Nanobody mutants against the DUF1127 domain-containing protein from Amaricoccus

Target, DUF1127 domain-containing protein (the sequence may be one domain of it): MAHIISFPASAPSLGLVDRVKKLFADLRLYQATVRELSDLSDRELADLGISRSSIRDIARQSVYAA

Starting nanobody, the first parent, numbered sequentially along the chain: QVQLVESGGGLVQAGGSLRLSCAASGSIGSGNINGWYRQAPGKQRELVAAILIRVLLKYADSVKGRFTLSRDNAKNTVYLQMNSLKPEDTAVYYCNVKGRDSYWGQGTQVTVSS

Folding the sequences together gives this model.
């Protein structure tokens, strides 16, 4: 039996289902961001001040805001 | 299918401020880099500032401390706040989105008089 837990406010008072949906949405955004950064040319990355070794860290910071 | 629309350019006296906006008309994919470039007469186009989602990636050295790039993800719009403008900031400013596809705006003229 599945329960839908309703709540009266927005984030950070999201219900369990909404928190799980946000987790997957954030993961998809992270993966897309890594892909987009990885597809940039060496020249484009250099112009932006990004090394290829920092791509995952930058993507993580961008998506998870911490 | 995506068009970038710049606004906020114009003529301003040295020391003044302008705020450029770039709004996307259409669907842009996730994880794209928004940037501002500028091109002065007789010069090559140069990166001014770039942002990924909410993370500032880079400012050109010549604008650090004076320009601030920000993004409103809900409006799919980026802003370039330009303070303490100098005559050497005179250029056409172009909005750019880099990702799976690359898009450029038509450009907006910024002229800084002494």
């Amino acid at each position: 039996m599945a329960h839908i837990i309703s709540f009266p406010a927005s984030a950070p008072s999201l219900g369990l289902v909404d928190r799980v949906k946000k987790l997957f949405a954030d993961l998809r955004l992270y993966q897309a961001t890594v892909r987009e950064l990885s597809d940039l040319s060496d020249r484009e990355l250099a112009d932006l001040g990004i090394s290829r070794s920092s791509i995952r860290d930058i993507a993580r910071q961008s998506v998870y805001a911490a | 299918q995506v068009q970038l629309v710049e606004s906020g350019g114009g003529l301003v006296q040295a020391g003044g401020s302008l705020r450029l906006s770039c709004a996307a008309s259409g669907s842009i994919g996730s994880g794209n880099i928004n940037g501002w470039y500028r091109q002065a007469p007789g010069k090559q186009r140069e990166l001014v500032a770039a942002i990924l989602i909410r993370v500032l990636l880079k400012y050109a050295d010549s604008v650090k401390g004076r320009f601030t790039l920000s993004r409103d993800n809900a409006k799919n719009t980026v802003y370039l706040q330009m303070n303490s403008l100098k005559p050497e900031d005179t250029a056409v400013y172009y909005c750019n989105v880099k990702g799976r596809d690359s898009y450029w705006g038509q450009g907006t003229q910024v002229t800084v008089s002494s």

Both the structures and the binding outcomes described here come from computational prediction; none has been measured.

1. The first mutant carries tyrosine in place of Arg54, in the second CDR loop. It is inferior to the parent by the score, so the parent stays. In the parent, the Arg54 side chain hydrogen-bonds to the backbone of the target's Ser62 and Val63. Tyr54 makes only a slight contact with Ser62. The likely cost is the lost hydrogen bonding, which the shorter, uncharged tyrosine does not recover.

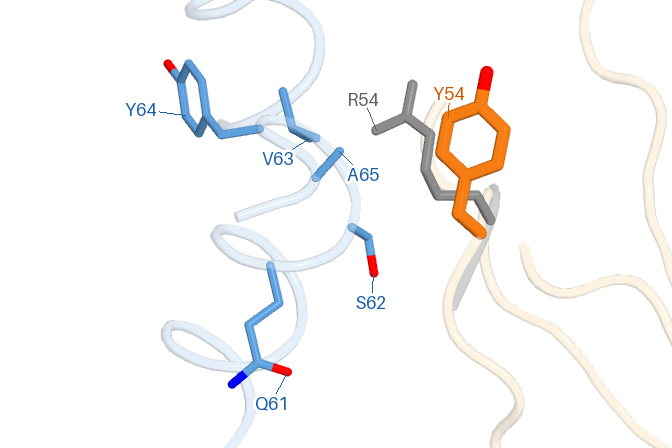
Tyrosine (orange) in place of Arg54 (gray), with target residues Gln61, Ser62, Val63, Tyr64 and Ala65 in blue. The close-ups each come from a single predicted structure, whose polar contacts are dashed; some don't hold up in repeat predictions, and the text doesn't count them.

2. Four mutations come together: tryptophan in place of Gly31 (first CDR loop), serine in place of Val55 (second), and tyrosine in place of Lys98 and threonine in place of Arg100 (third). The combination is predicted to destabilize the complex strongly, and the parent is kept. Before, Val55 packs against the target's Gln61 and Ser62, Lys98 lies against Glu44, and the backbone of Arg100 hydrogen-bonds to Glu36. The model cannot place any of the four new residues reliably. Two positive charges facing an acidic stretch are gone, which may contribute, but no single mutation can be blamed.

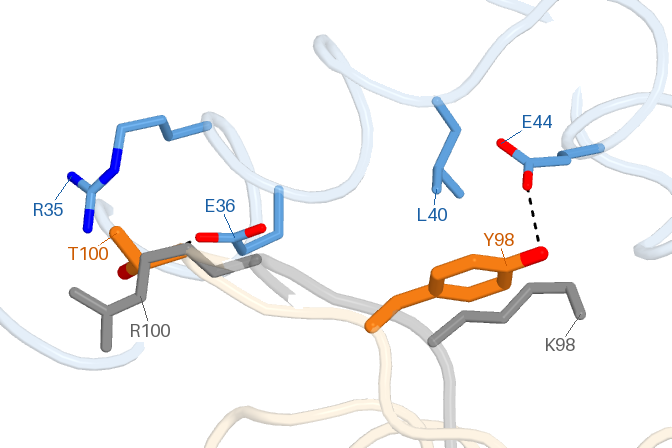
Tyrosine in place of Lys98 and threonine in place of Arg100, near target residues Arg35, Glu36, Leu40 and Glu44.

3. This mutant has isoleucine in place of Ser30, alanine in place of Gly31, leucine in place of Ile53 and serine in place of Gly99. Predicted affinity rises, and all four mutations pass into the new parent. Ser30 and Gly31 had only light contacts; Ile30 now packs on the target's Arg28, Leu29 and Ala32, and Ala31 on Ala32 and Thr33. Leu53 keeps the contacts of Ile53 with Leu29 and Ser62, and residue 99 still only grazes Glu36. Meanwhile Ile33 loses its packing on Leu37 and Leu48. The added nonpolar contact from the first loop probably helps, though the four effects cannot be separated.

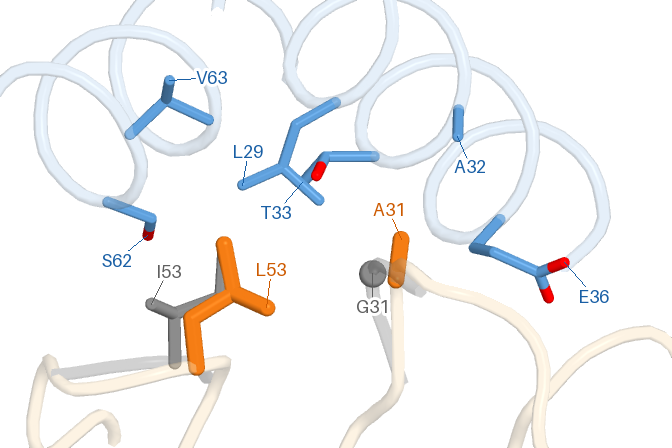
Leucine in place of Ile53 and alanine in place of Gly31, near target residues Leu29, Ala32, Thr33, Glu36, Ser62 and Val63.

4. Next comes arginine in place of Ala31, alone. The predicted effect is strongly negative, and the parent is unchanged. Ala31 is a small side chain resting on the target's Ala32 and Thr33. With arginine there, the model no longer settles on a reliable position for the residue. A long, charged side chain is probably too large for a place that alanine fills, even with the acidic Glu36 nearby.

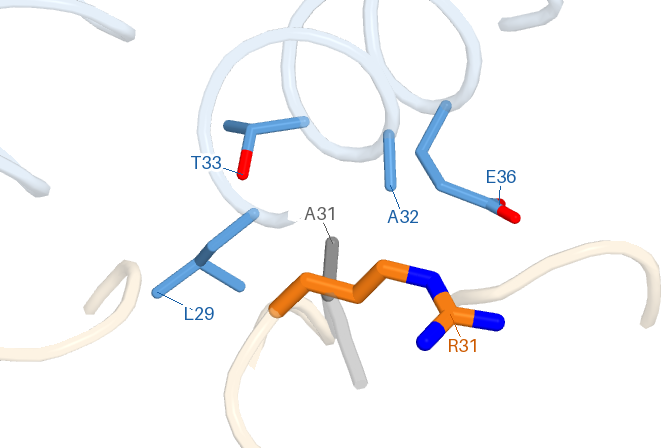
Arginine in place of Ala31, near target residues Leu29, Ala32, Thr33 and Glu36.

5. Four mutations again: leucine in place of Ala31, histidine in place of Leu52, tryptophan in place of Arg54 and arginine in place of Lys98. By the score this mutant is far inferior, and nothing is carried forward. In the parent, Leu52 packs on the target's Thr33, Leu37 and Ser62, the Arg54 side chain hydrogen-bonds to the backbone of Val63, and Lys98 lies along Leu40 and Glu44. None of the replacements is placed with confidence. Putting polar histidine where leucine meets Leu37 is one plausible fault, but the group hides which change matters most.

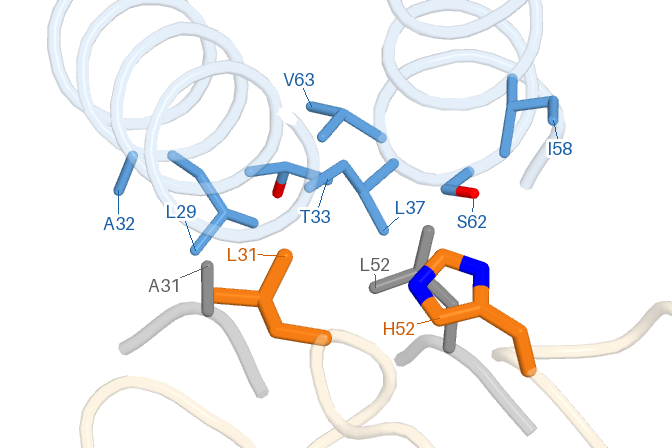
Histidine in place of Leu52 and leucine in place of Ala31, near target residues Leu29, Ala32, Thr33, Leu37, Ile58, Ser62 and Val63.

6. Leucine in place of Val55, a single mutation in the second CDR loop, is predicted to stabilize the complex, and it joins the parent. Val55 packs on the target's Ser62; Leu55 reaches both Gln61 and Ser62. Ile33 also regains its packing on Leu48. The larger nonpolar side chain presumably covers more of the target's surface here.

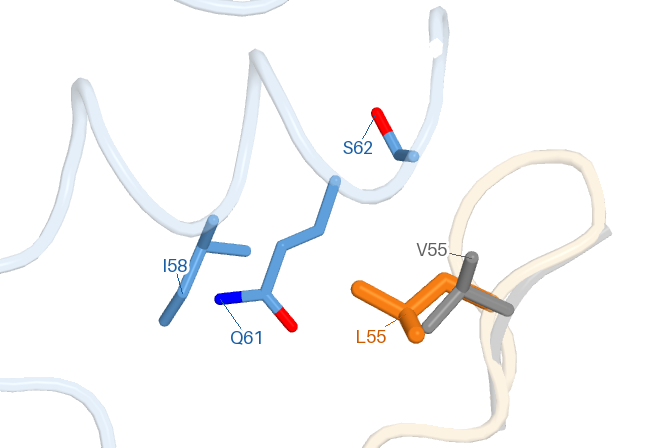
Leucine in place of Val55, near target residues Ile58, Gln61 and Ser62.

7. Methionine in place of Leu53 leaves predicted affinity about where it was, so the parent stays. Met53 keeps the contacts with the target's Leu29 and Ser62 and adds Thr33, while Ile30 loses its contact with Ala32. Leucine and methionine are both nonpolar and similar in size, which probably explains why the exchange is nearly neutral.

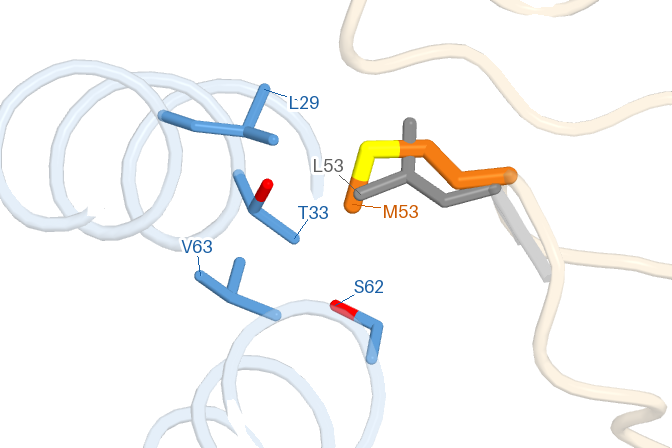
Methionine in place of Leu53, near target residues Leu29, Thr33, Ser62 and Val63.

8. Phenylalanine in place of Lys58, at the far end of the second CDR loop, is predicted to destabilize the complex severely. The parent keeps its lysine. The Lys58 side chain hydrogen-bonds to the backbone of the target's Asp47 and packs on Leu48. Phe58 holds no lasting contact with the target, and a new touch between Leu53 and Val63 does not make up for it. Phenylalanine has no polar group to replace the lost hydrogen bond, the likeliest reason for the drop.

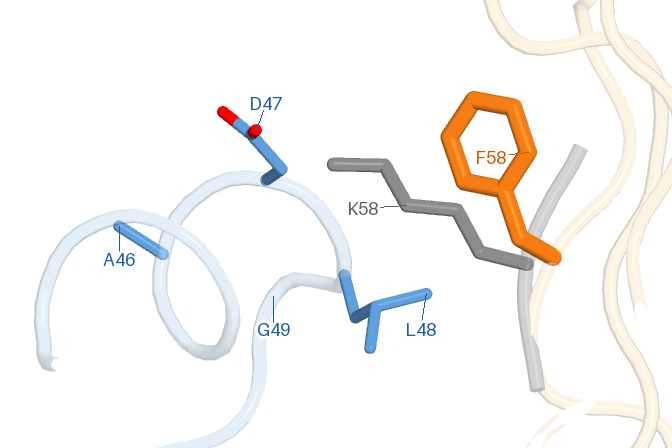
Phenylalanine in place of Lys58, near target residues Ala46, Asp47, Leu48 and Gly49.

9. Valine in place of Ile30, glutamate in place of Leu57, leucine in place of Lys98 and arginine in place of Ser99 are tested together. Predicted affinity falls sharply, and the parent is retained. Before, Ile30 packs on the target's Leu29 and Ala32, Leu57 on Ile50, and Lys98 on Glu44, with Ser99 only brushing Glu36. Afterward, none of the four has a dependable position. Glutamate is a poor chemical match for Ile50, and leucine gives up the positive charge beside Glu44; either may contribute, but the test cannot say which.

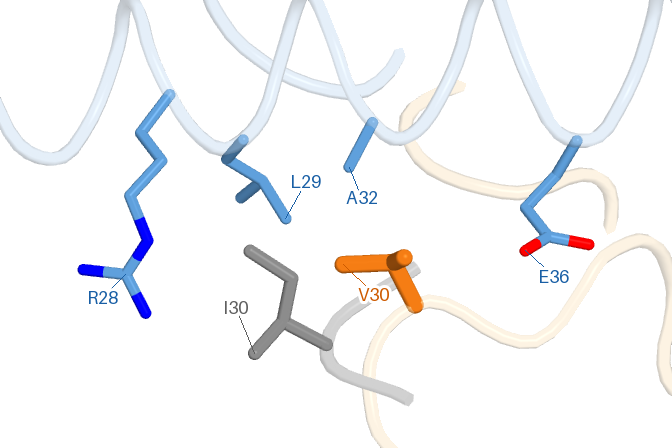
Valine in place of Ile30, with the mutant laid onto the parent's pose, near target residues Arg28, Leu29, Ala32 and Glu36.

10. Phenylalanine in place of Ile33, in the first CDR loop, is far inferior by the score, and isoleucine remains in the parent. Ile33 packs on the target's Leu48. Phenylalanine is nonpolar too, yet the model finds no trustworthy placement for it. Since polarity hardly changes, the size of the aromatic ring is the likelier problem.

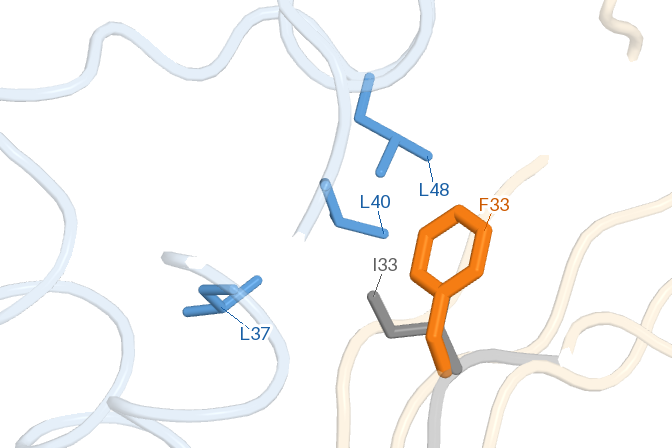
Phenylalanine in place of Ile33, with the mutant laid onto the parent's pose, near target residues Leu37, Leu40 and Leu48.

11. Tryptophan in place of Arg54 now stands alone, and its predicted effect is strongly negative; the parent keeps arginine. The Arg54 side chain hydrogen-bonds to the backbone of the target's Val63. Trp54 instead bonds to the backbone of Ser62 and packs on Ser62 and Ala65. The bond to Val63 is missing here, as it is with tyrosine, and may be what counts. Still, the contacts alone do not fully account for so large a fall.

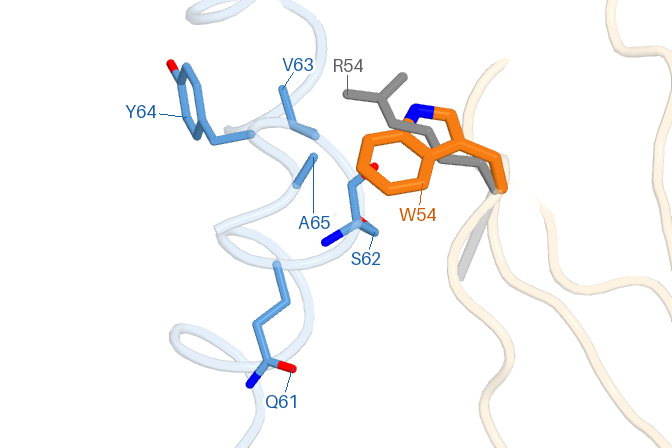
Tryptophan in place of Arg54, near target residues Gln61, Ser62, Val63, Tyr64 and Ala65.

12. With phenylalanine in place of Leu53, the mutant is inferior by the score, and the parent does not change. Leu53 packs on the target's Leu29 and Ser62, whereas Phe53 keeps only Leu29. The rigid ring probably suits this spot less well than the flexible side chains of leucine and methionine.

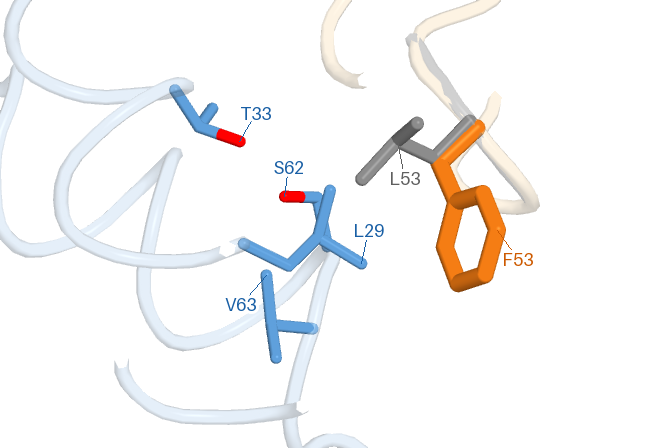
Phenylalanine in place of Leu53, near target residues Leu29, Thr33, Ser62 and Val63.

13. Valine in place of Leu52, in the middle of the binding surface, lowers predicted affinity, so leucine stays in the parent. Leu52 packs on the target's Thr33, Leu37 and Ser62; Val52 makes only light contacts with Thr33, Ile58 and Ser62. Ile33 moves from Leu48 to Glu36, Leu37 and Leu40, without rescuing the mutant. Valine is nonpolar but smaller, and probably leaves this patch poorly filled.

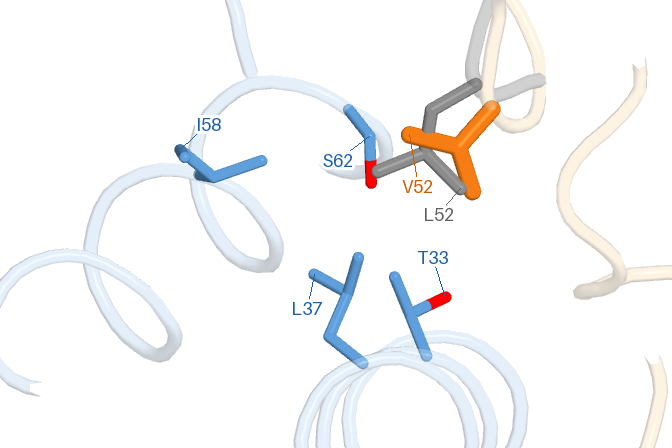
Valine in place of Leu52, near target residues Thr33, Leu37, Ile58 and Ser62.

14. Tryptophan in place of Asn34, at the end of the first CDR loop, is superior by the score and enters the parent. Neither Asn34 nor Trp34 has a lasting contact with the target, so any benefit must be indirect. The one change at the interface is a new hydrogen bond from the backbone of Ser99 to the target's Glu36. Trp34 may help support the binder's own loops, but the contacts do not show how.

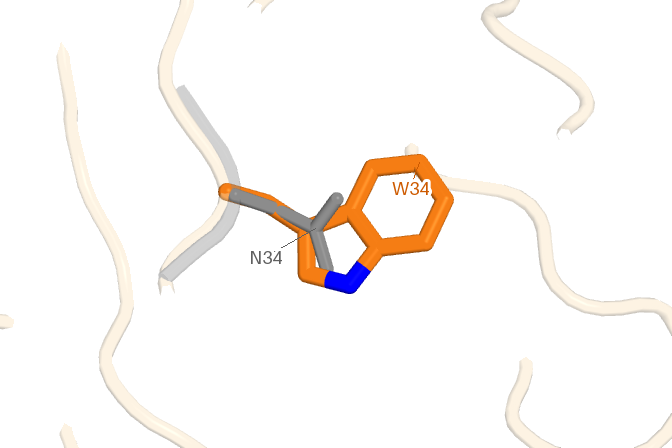
Tryptophan in place of Asn34, with no target residue close enough to be drawn.

15. Threonine in place of Leu52 is predicted to destabilize the complex strongly, and the parent stands. Leucine's packing on the target's Thr33, Leu37 and Ser62 gives way to a single hydrogen bond with Ser62. Ile33 gains Leu37 and Leu55 gains Ile58, but the Ser99 backbone bond to Glu36 disappears. Threonine is smaller and more polar than leucine, so the loss of nonpolar packing likely outweighs the new bond.

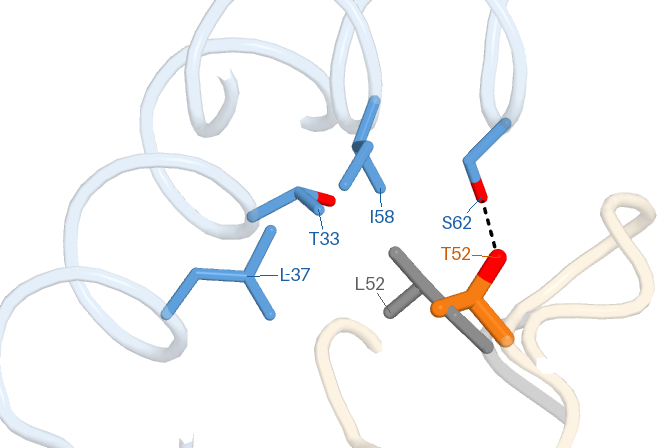
Threonine in place of Leu52, near target residues Thr33, Leu37, Ile58 and Ser62.

16. The next mutant combines glutamate in place of Leu53, phenylalanine in place of Leu55, glutamate in place of Lys58 and arginine in place of Lys98. It is far inferior by the score, and none of the four is kept. Some contacts hold or grow: Phe55 adds the target's Ile58 to Gln61 and Ser62, and Arg98 forms a salt bridge with Glu44 while still packing on Leu40. Yet Glu53 loses Ser62, Glu58 loses the bond to the Asp47 backbone, and the Ser99 bond to Glu36 goes. A negative charge at position 58, close to Asp47, is a plausible culprit, though not an isolated one.

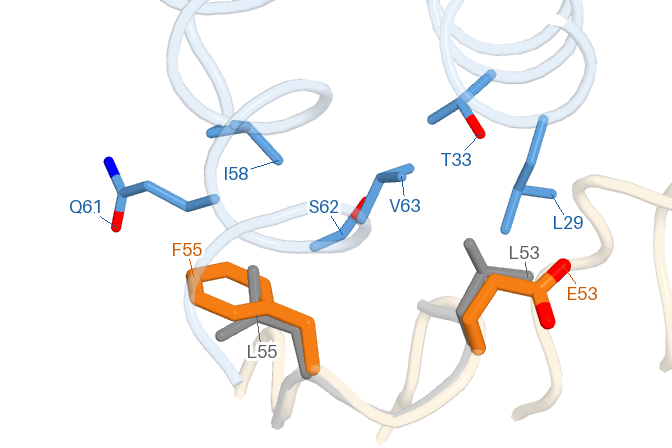
Phenylalanine in place of Leu55 and glutamate in place of Leu53, near target residues Leu29, Thr33, Ile58, Gln61, Ser62 and Val63.

17. Methionine in place of Ile30 makes next to no difference to the predicted affinity, and the parent keeps isoleucine. Ile30 packs on the target's Leu29 and Ala32; Met30 holds Leu29 alone. Contact with Ala32 therefore seems to add little.

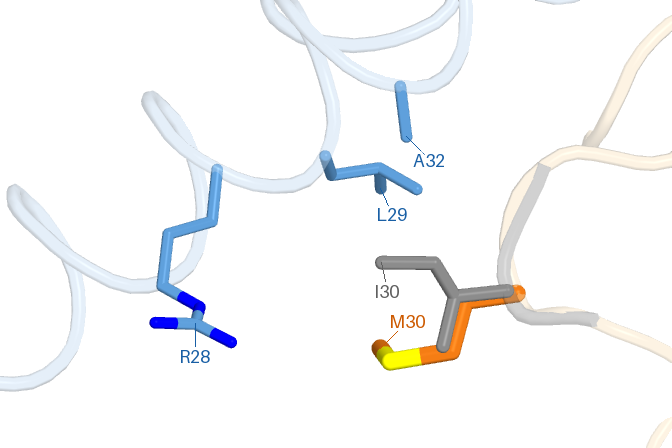
Methionine in place of Ile30, near target residues Arg28, Leu29 and Ala32.

18. Glutamine in place of Ile30 is also about level with the parent, which remains as it was. Gln30 only skims the target's Leu29 and leaves Ala32 altogether. That a polar side chain costs so little suggests position 30 lies where the interface is forgiving.

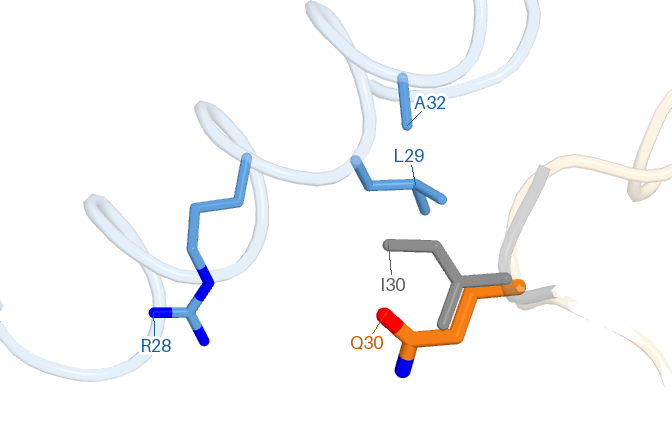
Glutamine in place of Ile30, near target residues Arg28, Leu29 and Ala32.

The best design overall is the parent that emerges from mutant 14. It differs from the starting nanobody by Ile30, Ala31, Trp34, Leu53, Leu55 and Ser99, and it is far superior to it by the score.

Final nanobody: QVQLVESGGGLVQAGGSLRLSCAASGSIGIANIWGWYRQAPGKQRELVAAILLRLLLKYADSVKGRFTLSRDNAKNTVYLQMNSLKPEDTAVYYCNVKSRDSYWGQGTQVTVSS

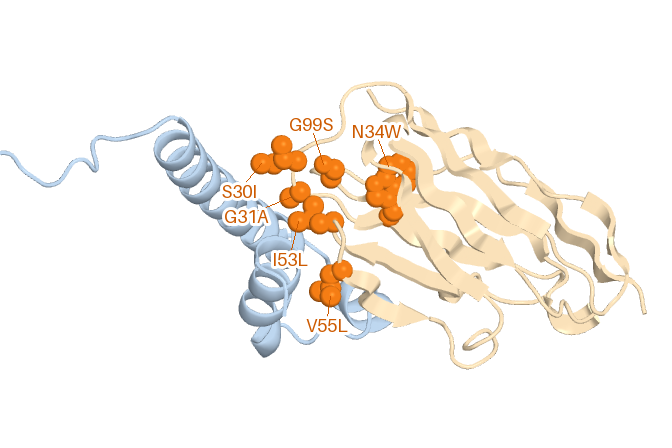
The whole final complex, with the target in pale blue, the nanobody in pale orange and the side chains that differ from the start as orange spheres.

What this target wants from a binder

The predictions favor a nonpolar center with polar anchors around it. Leucine is the best side chain tried at position 52, against the target's Thr33, Leu37 and Ser62; valine and threonine each cost affinity in the model. Position 53 accepts leucine or methionine, but not phenylalanine. Leucine at 55 improves on valine beside Gln61 and Ser62. Isoleucine at 33 should not be exchanged for phenylalanine.

Two anchors deserve protection: Arg54, bonded to the backbone of Val63, and Lys58, bonded to the backbone of Asp47. Aromatic replacements fail at both in single tests. A positive charge at 98 makes sense beside Glu44, but every change there came with others, so the need for lysine is unproven. The same doubt covers Leu57 and Arg100.

At position 31 the predictions favor something small: alanine arrived in a successful group, and arginine alone is strongly unfavorable. Position 30 is tolerant, with isoleucine, methionine and glutamine nearly equal. Tryptophan at 34 is a reminder that a residue without target contact can still raise predicted affinity.